# Minibinder variants against a Streptomyces TIGR02391 family protein

The target is a TIGR02391 family protein from Streptomyces.

Target sequence: MAAARTVNRRLQQKLGRHDIGETDLCMQAFDMKDPAAGKPRLRFDGDRNTPTWRARQEGAKYLAAGAFLALRNVAAHEDEVTWTEQEALEHLATLSVLARRIEQCAVERAT

Starting binder: SLELLRSIFEPYKYFFKFVLEEAEEASESSSSSSSSEESEEAEALLEFIIRMLYRAFKRLAGESGDESSSISYEEFKAILFRLAKEQ

The two are predicted to dock like this:
Amino acid sequence: MAAARTVNRRLQQKLGRHDIGETDLCMQAFDMKDPAAGKPRLRFDGDRNTPTWRARQEGAKYLAAGAFLALRNVAAHEDEVTWTEQEALEHLATLSVLARRIEQCAVERAT
Amino acid sequence: SLELLRSIFEPYKYFFKFVLEEAEEASESSSSSSSSEESEEAEALLEFIIRMLYRAFKRLAGESGDESSSISYEEFKAILFRLAKEQ
Repeated sequence: MAAARTVNRRLQQKLGRHDIGETDLCMQAFDMKDPAAGKPRLRFDGDRNTPTWRARQEGAKYLAAGAFLALRNVAAHEDEVTWTEQEALEHLATLSVLARRIEQCAVERAT
Repeated sequence: SLELLRSIFEPYKYFFKFVLEEAEEASESSSSSSSSEESEEAEALLEFIIRMLYRAFKRLAGESGDESSSISYEEFKAILFRLAKEQ
């Protein structure tokens, strides 16, 4: 589905990474480890020393990875699957939630 | 009404903005082959989203008897682009 590719390309653009994408990229981008050369991170605002911030960060990582895995599987069956209009809208809303979270983050790079 | 339209659009707003940004950036790129394919994909996706939302809006507005249910596709499309550029 072209929608997932769009989100992936915007994620790649924001991080300046074109060597990996989709699941692999979001797992690294939202990872709790400090950035390294060639491994920039997405970071939500707020106090990083709180459990709430850590849950937000980790939650985004798994939500993003799960979305790419689920939508990639749908794309693999695209020719045989007839989506209702409602199902299509649900998938687009899911991708919009992911897009919102990507927009909410700042990029943190190695110094 | 505009409020109904906003309610229908809001769940898709951030995705719509991503697609719009991609379409605009691809049209500005000098790289022809990759940029052209990405531009065509983004424009098709925009049209797909707009058509789906228009149908949902017309159905919901019609069921409620909302006078705004008479807006044209082009008017609806113009409103969505405006909303995508708001804060």

All structures and binding changes are computed predictions rather than measurements.

## Variant 1

The starting binder receives isoleucine in place of Tyr12, tyrosine in place of Phe18 and aspartate in place of Leu45. The original residues touch target Leu89, Ile102 and Ala3, respectively, among others. The predicted effect is unfavorable for binding, so the starting design remains the incumbent.

All three contacts disappear. Tyr18 hydrogen-bonds to target Glu103 and Asp45 pairs with target Arg5 and Arg9, but these bonds may not repay the lost nonpolar packing.

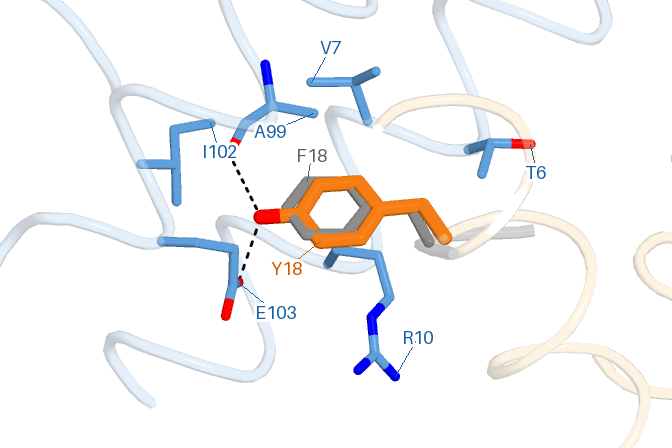
Tyrosine (orange) in place of Phe18 (gray), near target Ile102 and Glu103 (blue). In every panel, a dashed line is a polar contact in that particular model; the text counts only contacts that most of the models share.

## Variant 2

Leucine in place of Phe18 alters a contact with target Val7, Arg10, Ala99, Ile102 and Glu103, and tyrosine in place of Glu41 alters a partner of target Arg5 and Arg9. The computed binding call is a large loss.

No reliable complex emerges, possibly because a broad ring and two salt bridges are removed together.

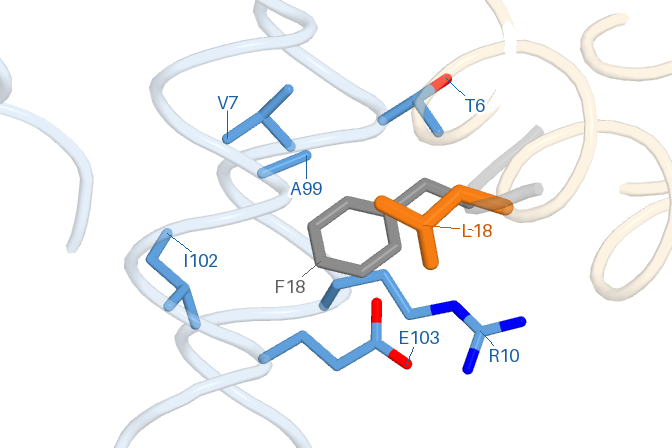
Leucine in place of Phe18, near target Val7 and Ile102.

## Variant 3

This variant has tryptophan in place of Phe18, which lies between two target helices, and isoleucine in place of Met52, which touches target Glu85, Ala88 and Leu89. Predicted binding improves greatly, and both mutations enter the incumbent.

Trp18 keeps the phenylalanine's contacts and hydrogen-bonds to target Glu103, while Ile52 retains only target Leu89. Unlike tyrosine, tryptophan adds this bond without losing target Ile102. That plausibly helps, although neither mutation is tested alone.

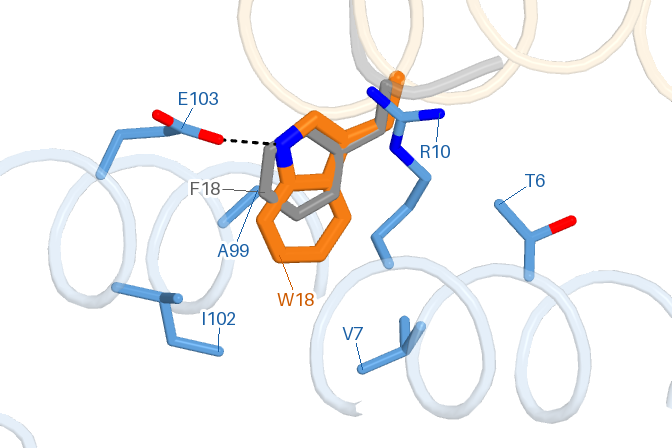
Tryptophan in place of Phe18, near target Ile102 and Glu103.

## Variant 4

The mutations are phenylalanine in place of Tyr14, which rests on target Ala99 and Arg100, and arginine in place of Glu38, which touches target Arg9. The modelled effect on binding is unfavorable.

Phe14 loses target Ala99, and Arg38 brings a positive charge close to target Arg9. Reduced packing or repulsion could be responsible.

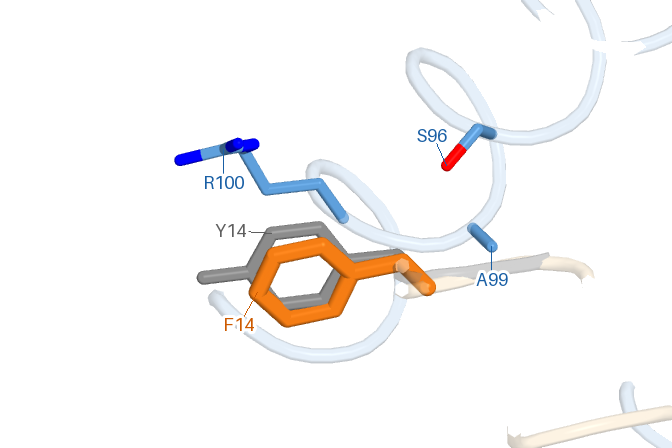
Phenylalanine in place of Tyr14, near target Ala99 and Arg100.

## Variant 5

The binder takes isoleucine in place of Pro11, leucine in place of Val19 and threonine in place of Ile52. The originals, respectively, make a backbone hydrogen bond to target Ser96, graze target Thr6 and contact target Leu89. The prediction is a large loss of binding.

The binder's placement becomes uncertain. A looser loop or a polar group against leucine might contribute.

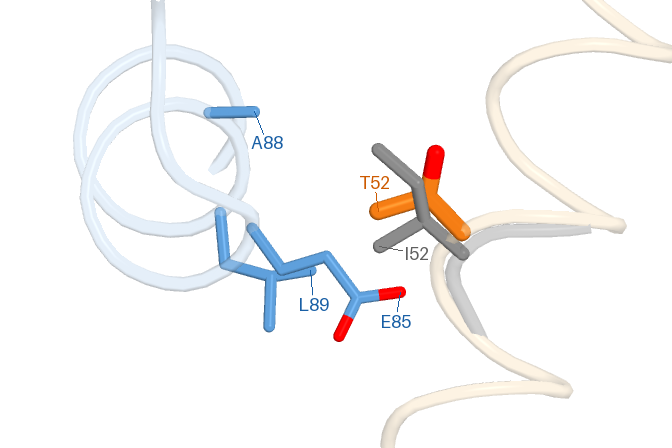
Threonine in place of Ile52, near target Leu89.

## Variant 6

Alanine in place of Tyr12 and aspartate in place of Tyr14 replace rings covering target Leu89, Leu92, Ala93, Ala99 and Arg100. Tyrosine in place of Arg55 replaces a partner of target Glu85. Predicted binding deteriorates sharply.

No dependable arrangement is found, perhaps because both aromatic packing and a salt bridge are removed.

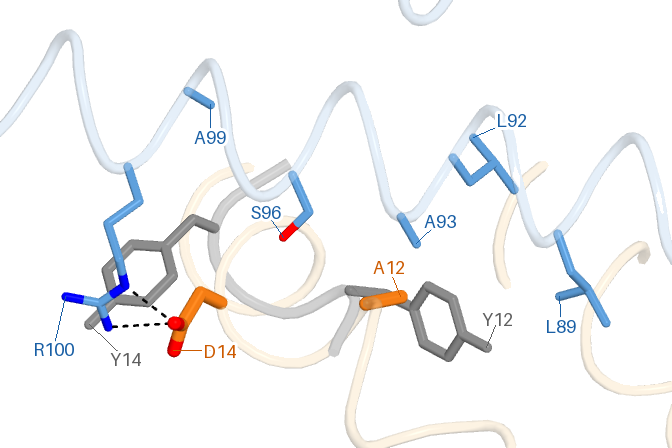
Aspartate in place of Tyr14 and alanine in place of Tyr12, around target Ser96.

## Variant 7

This variant combines phenylalanine in place of Tyr12, aspartate in place of Glu38 and tryptophan in place of Leu53. Tyr12 contacts target Leu89, which Leu53 only brushes, and Glu38 meets target Arg9. The expected effect on binding is strongly unfavorable.

The complex is too uncertain to show whether the missing hydroxyl, shorter acid or added bulk matters.

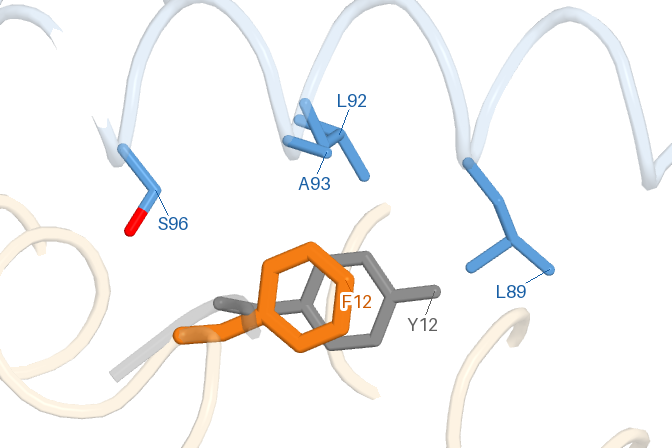
Phenylalanine in place of Tyr12, near target Leu89 and Leu92.

## Variant 8

Aspartate in place of Trp18, which spans target Val7 and Ile102, accompanies isoleucine in place of Leu4 and valine in place of Ala42, both previously without steady target contacts. The computed call is a large loss of binding.

No convincing complex forms. A small acid probably suits neither this nonpolar patch nor neighboring target Glu103.

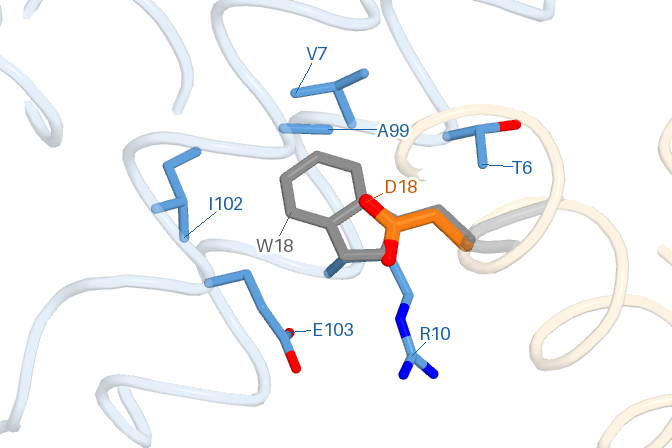
Aspartate in place of Trp18, near target Val7 and Glu103.

## Variant 9

The binder carries tryptophan in place of Glu25, which pairs with target Arg10, and methionine in place of Leu45, which covers target Ala2 and Ala3. Predicted binding holds about steady, and the incumbent stays.

Met45 keeps both contacts, while Trp25 makes no lasting ones, suggesting that this salt bridge is dispensable.

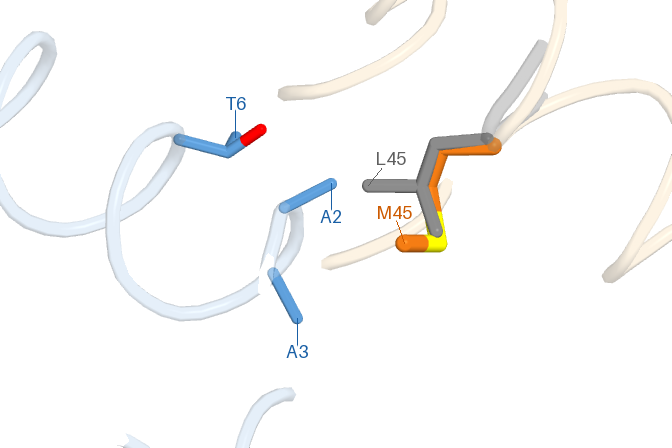
Methionine in place of Leu45, near target Ala2 and Ala3.

## Variant 10

Phenylalanine in place of Tyr14 returns, with isoleucine in place of Leu53 and leucine in place of Arg55. The originals respectively contact target Ala99, graze target Leu89 and pair with target Glu85. The modelled effect is strongly unfavorable for binding.

Phe14 again loses target Ala99, and Leu55 touches target Glu85 without complementing its charge. Both changes may matter.

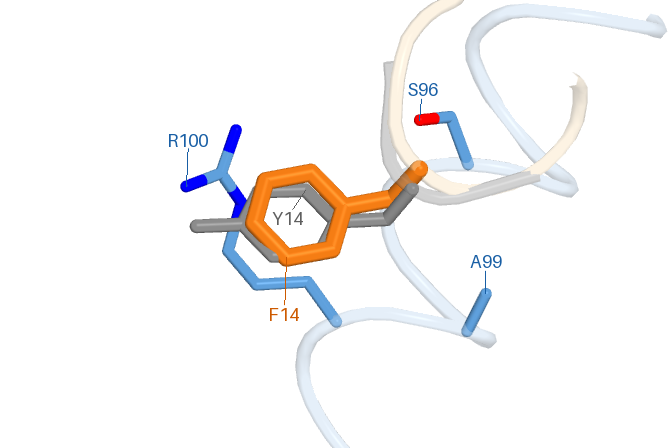
Phenylalanine in place of Tyr14, near target Ser96 and Ala99.

## Variant 11

Leucine in place of Phe15 alters a broad contact with target Ala3, Thr6, Val7, Leu92, Leu95 and Ser96. It comes with lysine in place of Ala42, which has no steady partner, and valine in place of Ile49, which touches target Leu92. The predicted binding call is a gain, and all three join the incumbent.

Leu15 keeps only target Leu92, Leu95 and Ser96, Val49 retains its contact, and Lys42 meets target Arg9 despite their like charges. These contacts do not readily explain the gain.

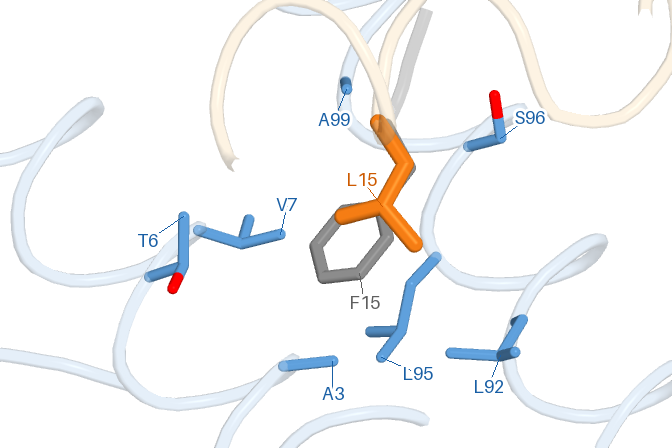
Leucine in place of Phe15, near target Leu92, Leu95 and Ser96.

## Variant 12

The mutations are glycine in place of Ser31, lysine in place of Glu38 and alanine in place of Ser69. Only Glu38 steadily touches the target, at Arg9. Expected binding is essentially unchanged, and none is kept.

Lys38 and Lys42 both lack packing against target Arg9, which suggests those contacts contribute little.

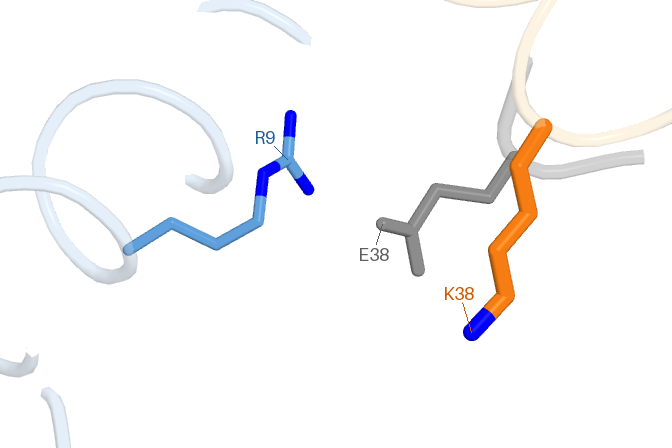
Lysine in place of Glu38, near target Arg9.

## Variant 13

Proline in place of Glu21 and alanine in place of Glu22 replace acids paired with target Arg10 and Arg9, respectively. Glu22 also hydrogen-bonds to target Thr6. The computed effect on binding is strongly unfavorable.

The binder has no well-defined position. Charge pairing is removed, and proline may also distort the helix carrying Trp18.

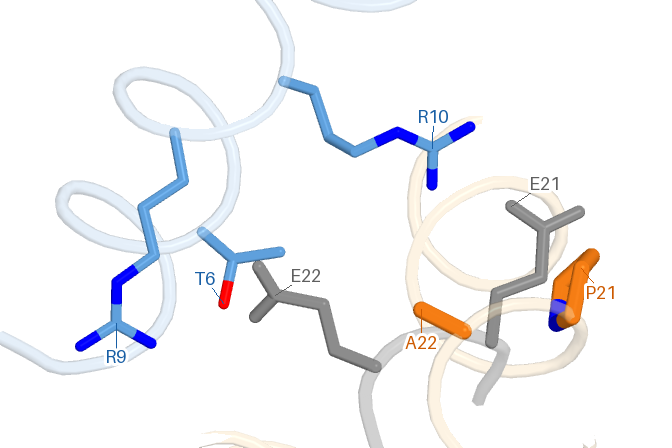
Alanine in place of Glu22 and proline in place of Glu21, near target Arg9 and Arg10.

## Variant 14

This variant has glutamine in place of Leu45, which covers target Ala2 and Ala3, and glutamine in place of Arg59, which skims target Glu85 and Leu89. The prediction is a loss of binding.

Gln45 hydrogen-bonds to target Thr6 but leaves target Ala3, and Glu41 loses its bridge to target Arg9. As with aspartate, a polar side chain seems a poor exchange here.

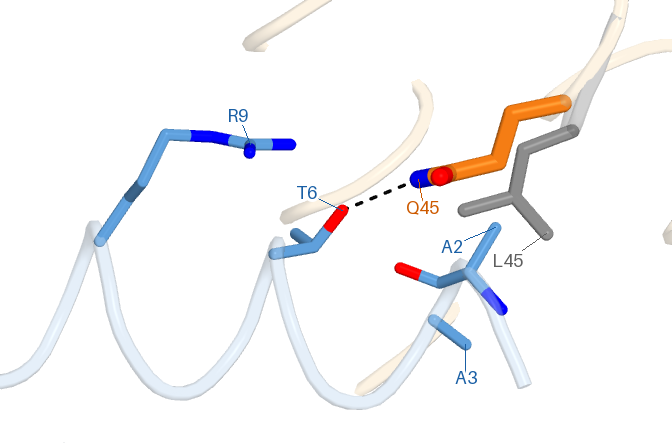
Glutamine in place of Leu45, near target Ala3 and Thr6.

## Variant 15

The binder takes isoleucine in place of Val19, which grazes target Thr6, and phenylalanine in place of Leu45, over target Ala2 and Ala3. Modelled binding deteriorates greatly.

Those contacts persist, but Glu41 loses target Ala2 and its bridge to target Arg9. The ring may crowd its neighbors.

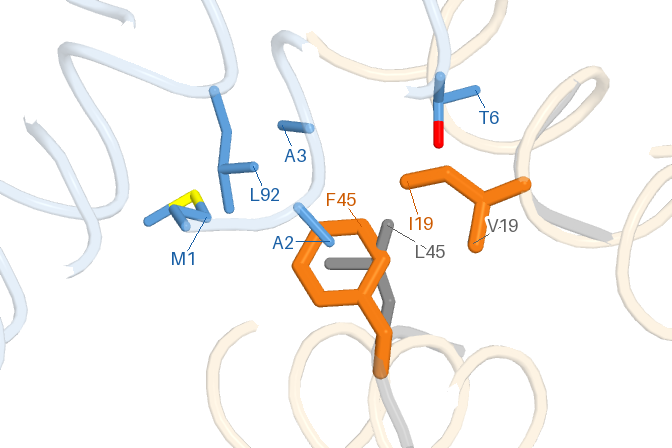
Phenylalanine in place of Leu45 and isoleucine in place of Val19, near target Ala2 and Thr6.

## Variant 16

Valine in place of Leu15, aspartate in place of Glu41 and leucine in place of Ile52 alter residues touching target Leu95, Arg5 and Leu89, respectively. The predicted effect is unfavorable for binding.

Val15 and Leu52 keep the earlier contacts, whereas Asp41 loses the bridges to target Arg5 and Arg9, probably through its shorter reach.

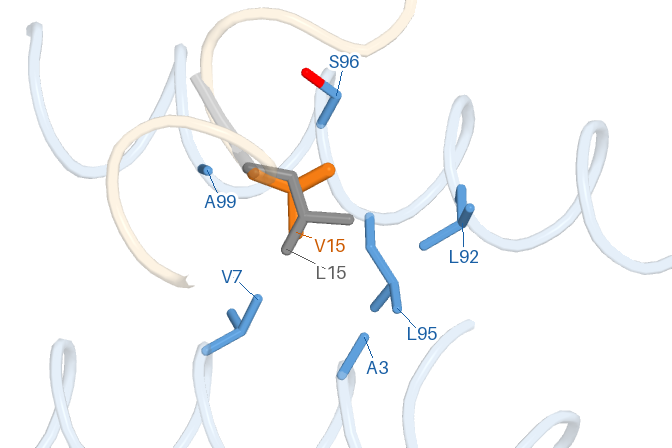
Valine in place of Leu15, near target Leu92 and Leu95.

## Variant 17

The mutations are tryptophan in place of Tyr14, on target Ala99 and Arg100, and isoleucine in place of Lys42, against target Arg9. The computed binding call is a large loss.

Trp14 additionally reaches target Glu103, while Ile42 scarcely meets target Arg9. The contacts leave the size of the loss unexplained.

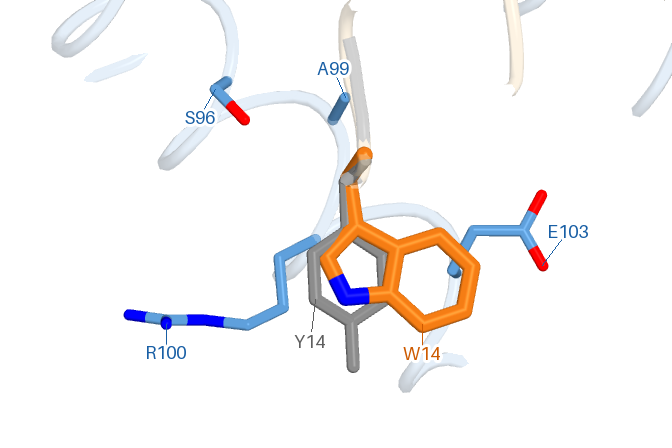
Tryptophan in place of Tyr14, near target Arg100 and Glu103.

## Variant 18

Proline in place of Tyr14, whose backbone bonds to target Ser96, accompanies methionine in place of Arg55 and glutamate in place of Arg59, both near target Glu85. Predicted binding deteriorates.

Pro14, lacking an amide hydrogen, loses that bond. Met55 cannot form a salt bridge with target Glu85, and Glu59 likely repels it.

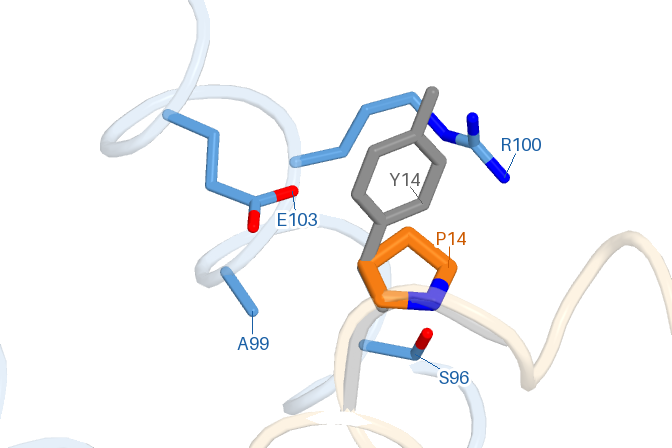
Proline in place of Tyr14, near target Ser96.

## The final design and the target's preferences

Variant 11 is best overall, with predicted binding far better than the start. It carries the new residues Leu15, Trp18, Lys42, Val49 and Ile52.

Final binder: SLELLRSIFEPYKYLFKWVLEEAEEASESSSSSSSSEESEEKEALLEFVIRILYRAFKRLAGESGDESSSISYEEFKAILFRLAKEQ

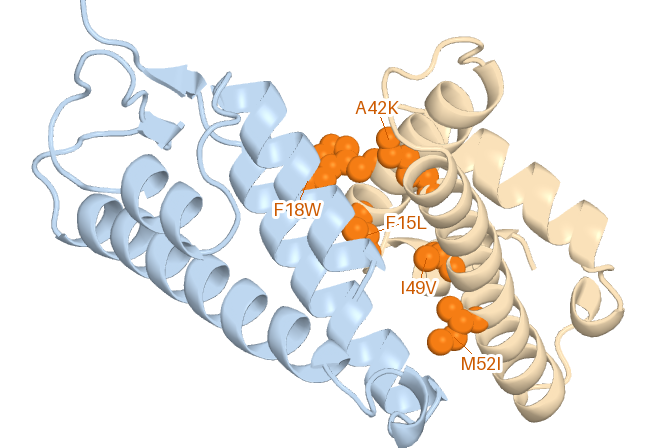
The final complex, with the target pale blue, the binder pale orange and mutated side chains as orange spheres.

The predictions favor a nonpolar center bordered by complementary charges, although every preference is inferred from combined mutations. The center uses Trp18 against target Val7, Ile102 and Glu103, tyrosines at 12 and 14, and aliphatic residues at 15, 49 and 52. The binder's backbone at 11, 14 and 15 hydrogen-bonds to target Ser96, and leucine or methionine at 45 covers target Ala2 and Ala3. At the edges, glutamates at 21, 22 and 41 meet the target's Arg5, Arg9 and Arg10 cluster, while Arg55 pairs with target Glu85.

The predictions disfavor small side chains at 18, polar or aromatic ones at 45, proline in the contact helix, replacing either tyrosine, shortening Glu41 and neutralizing Arg55. Added contacts alone do not ensure better predicted binding.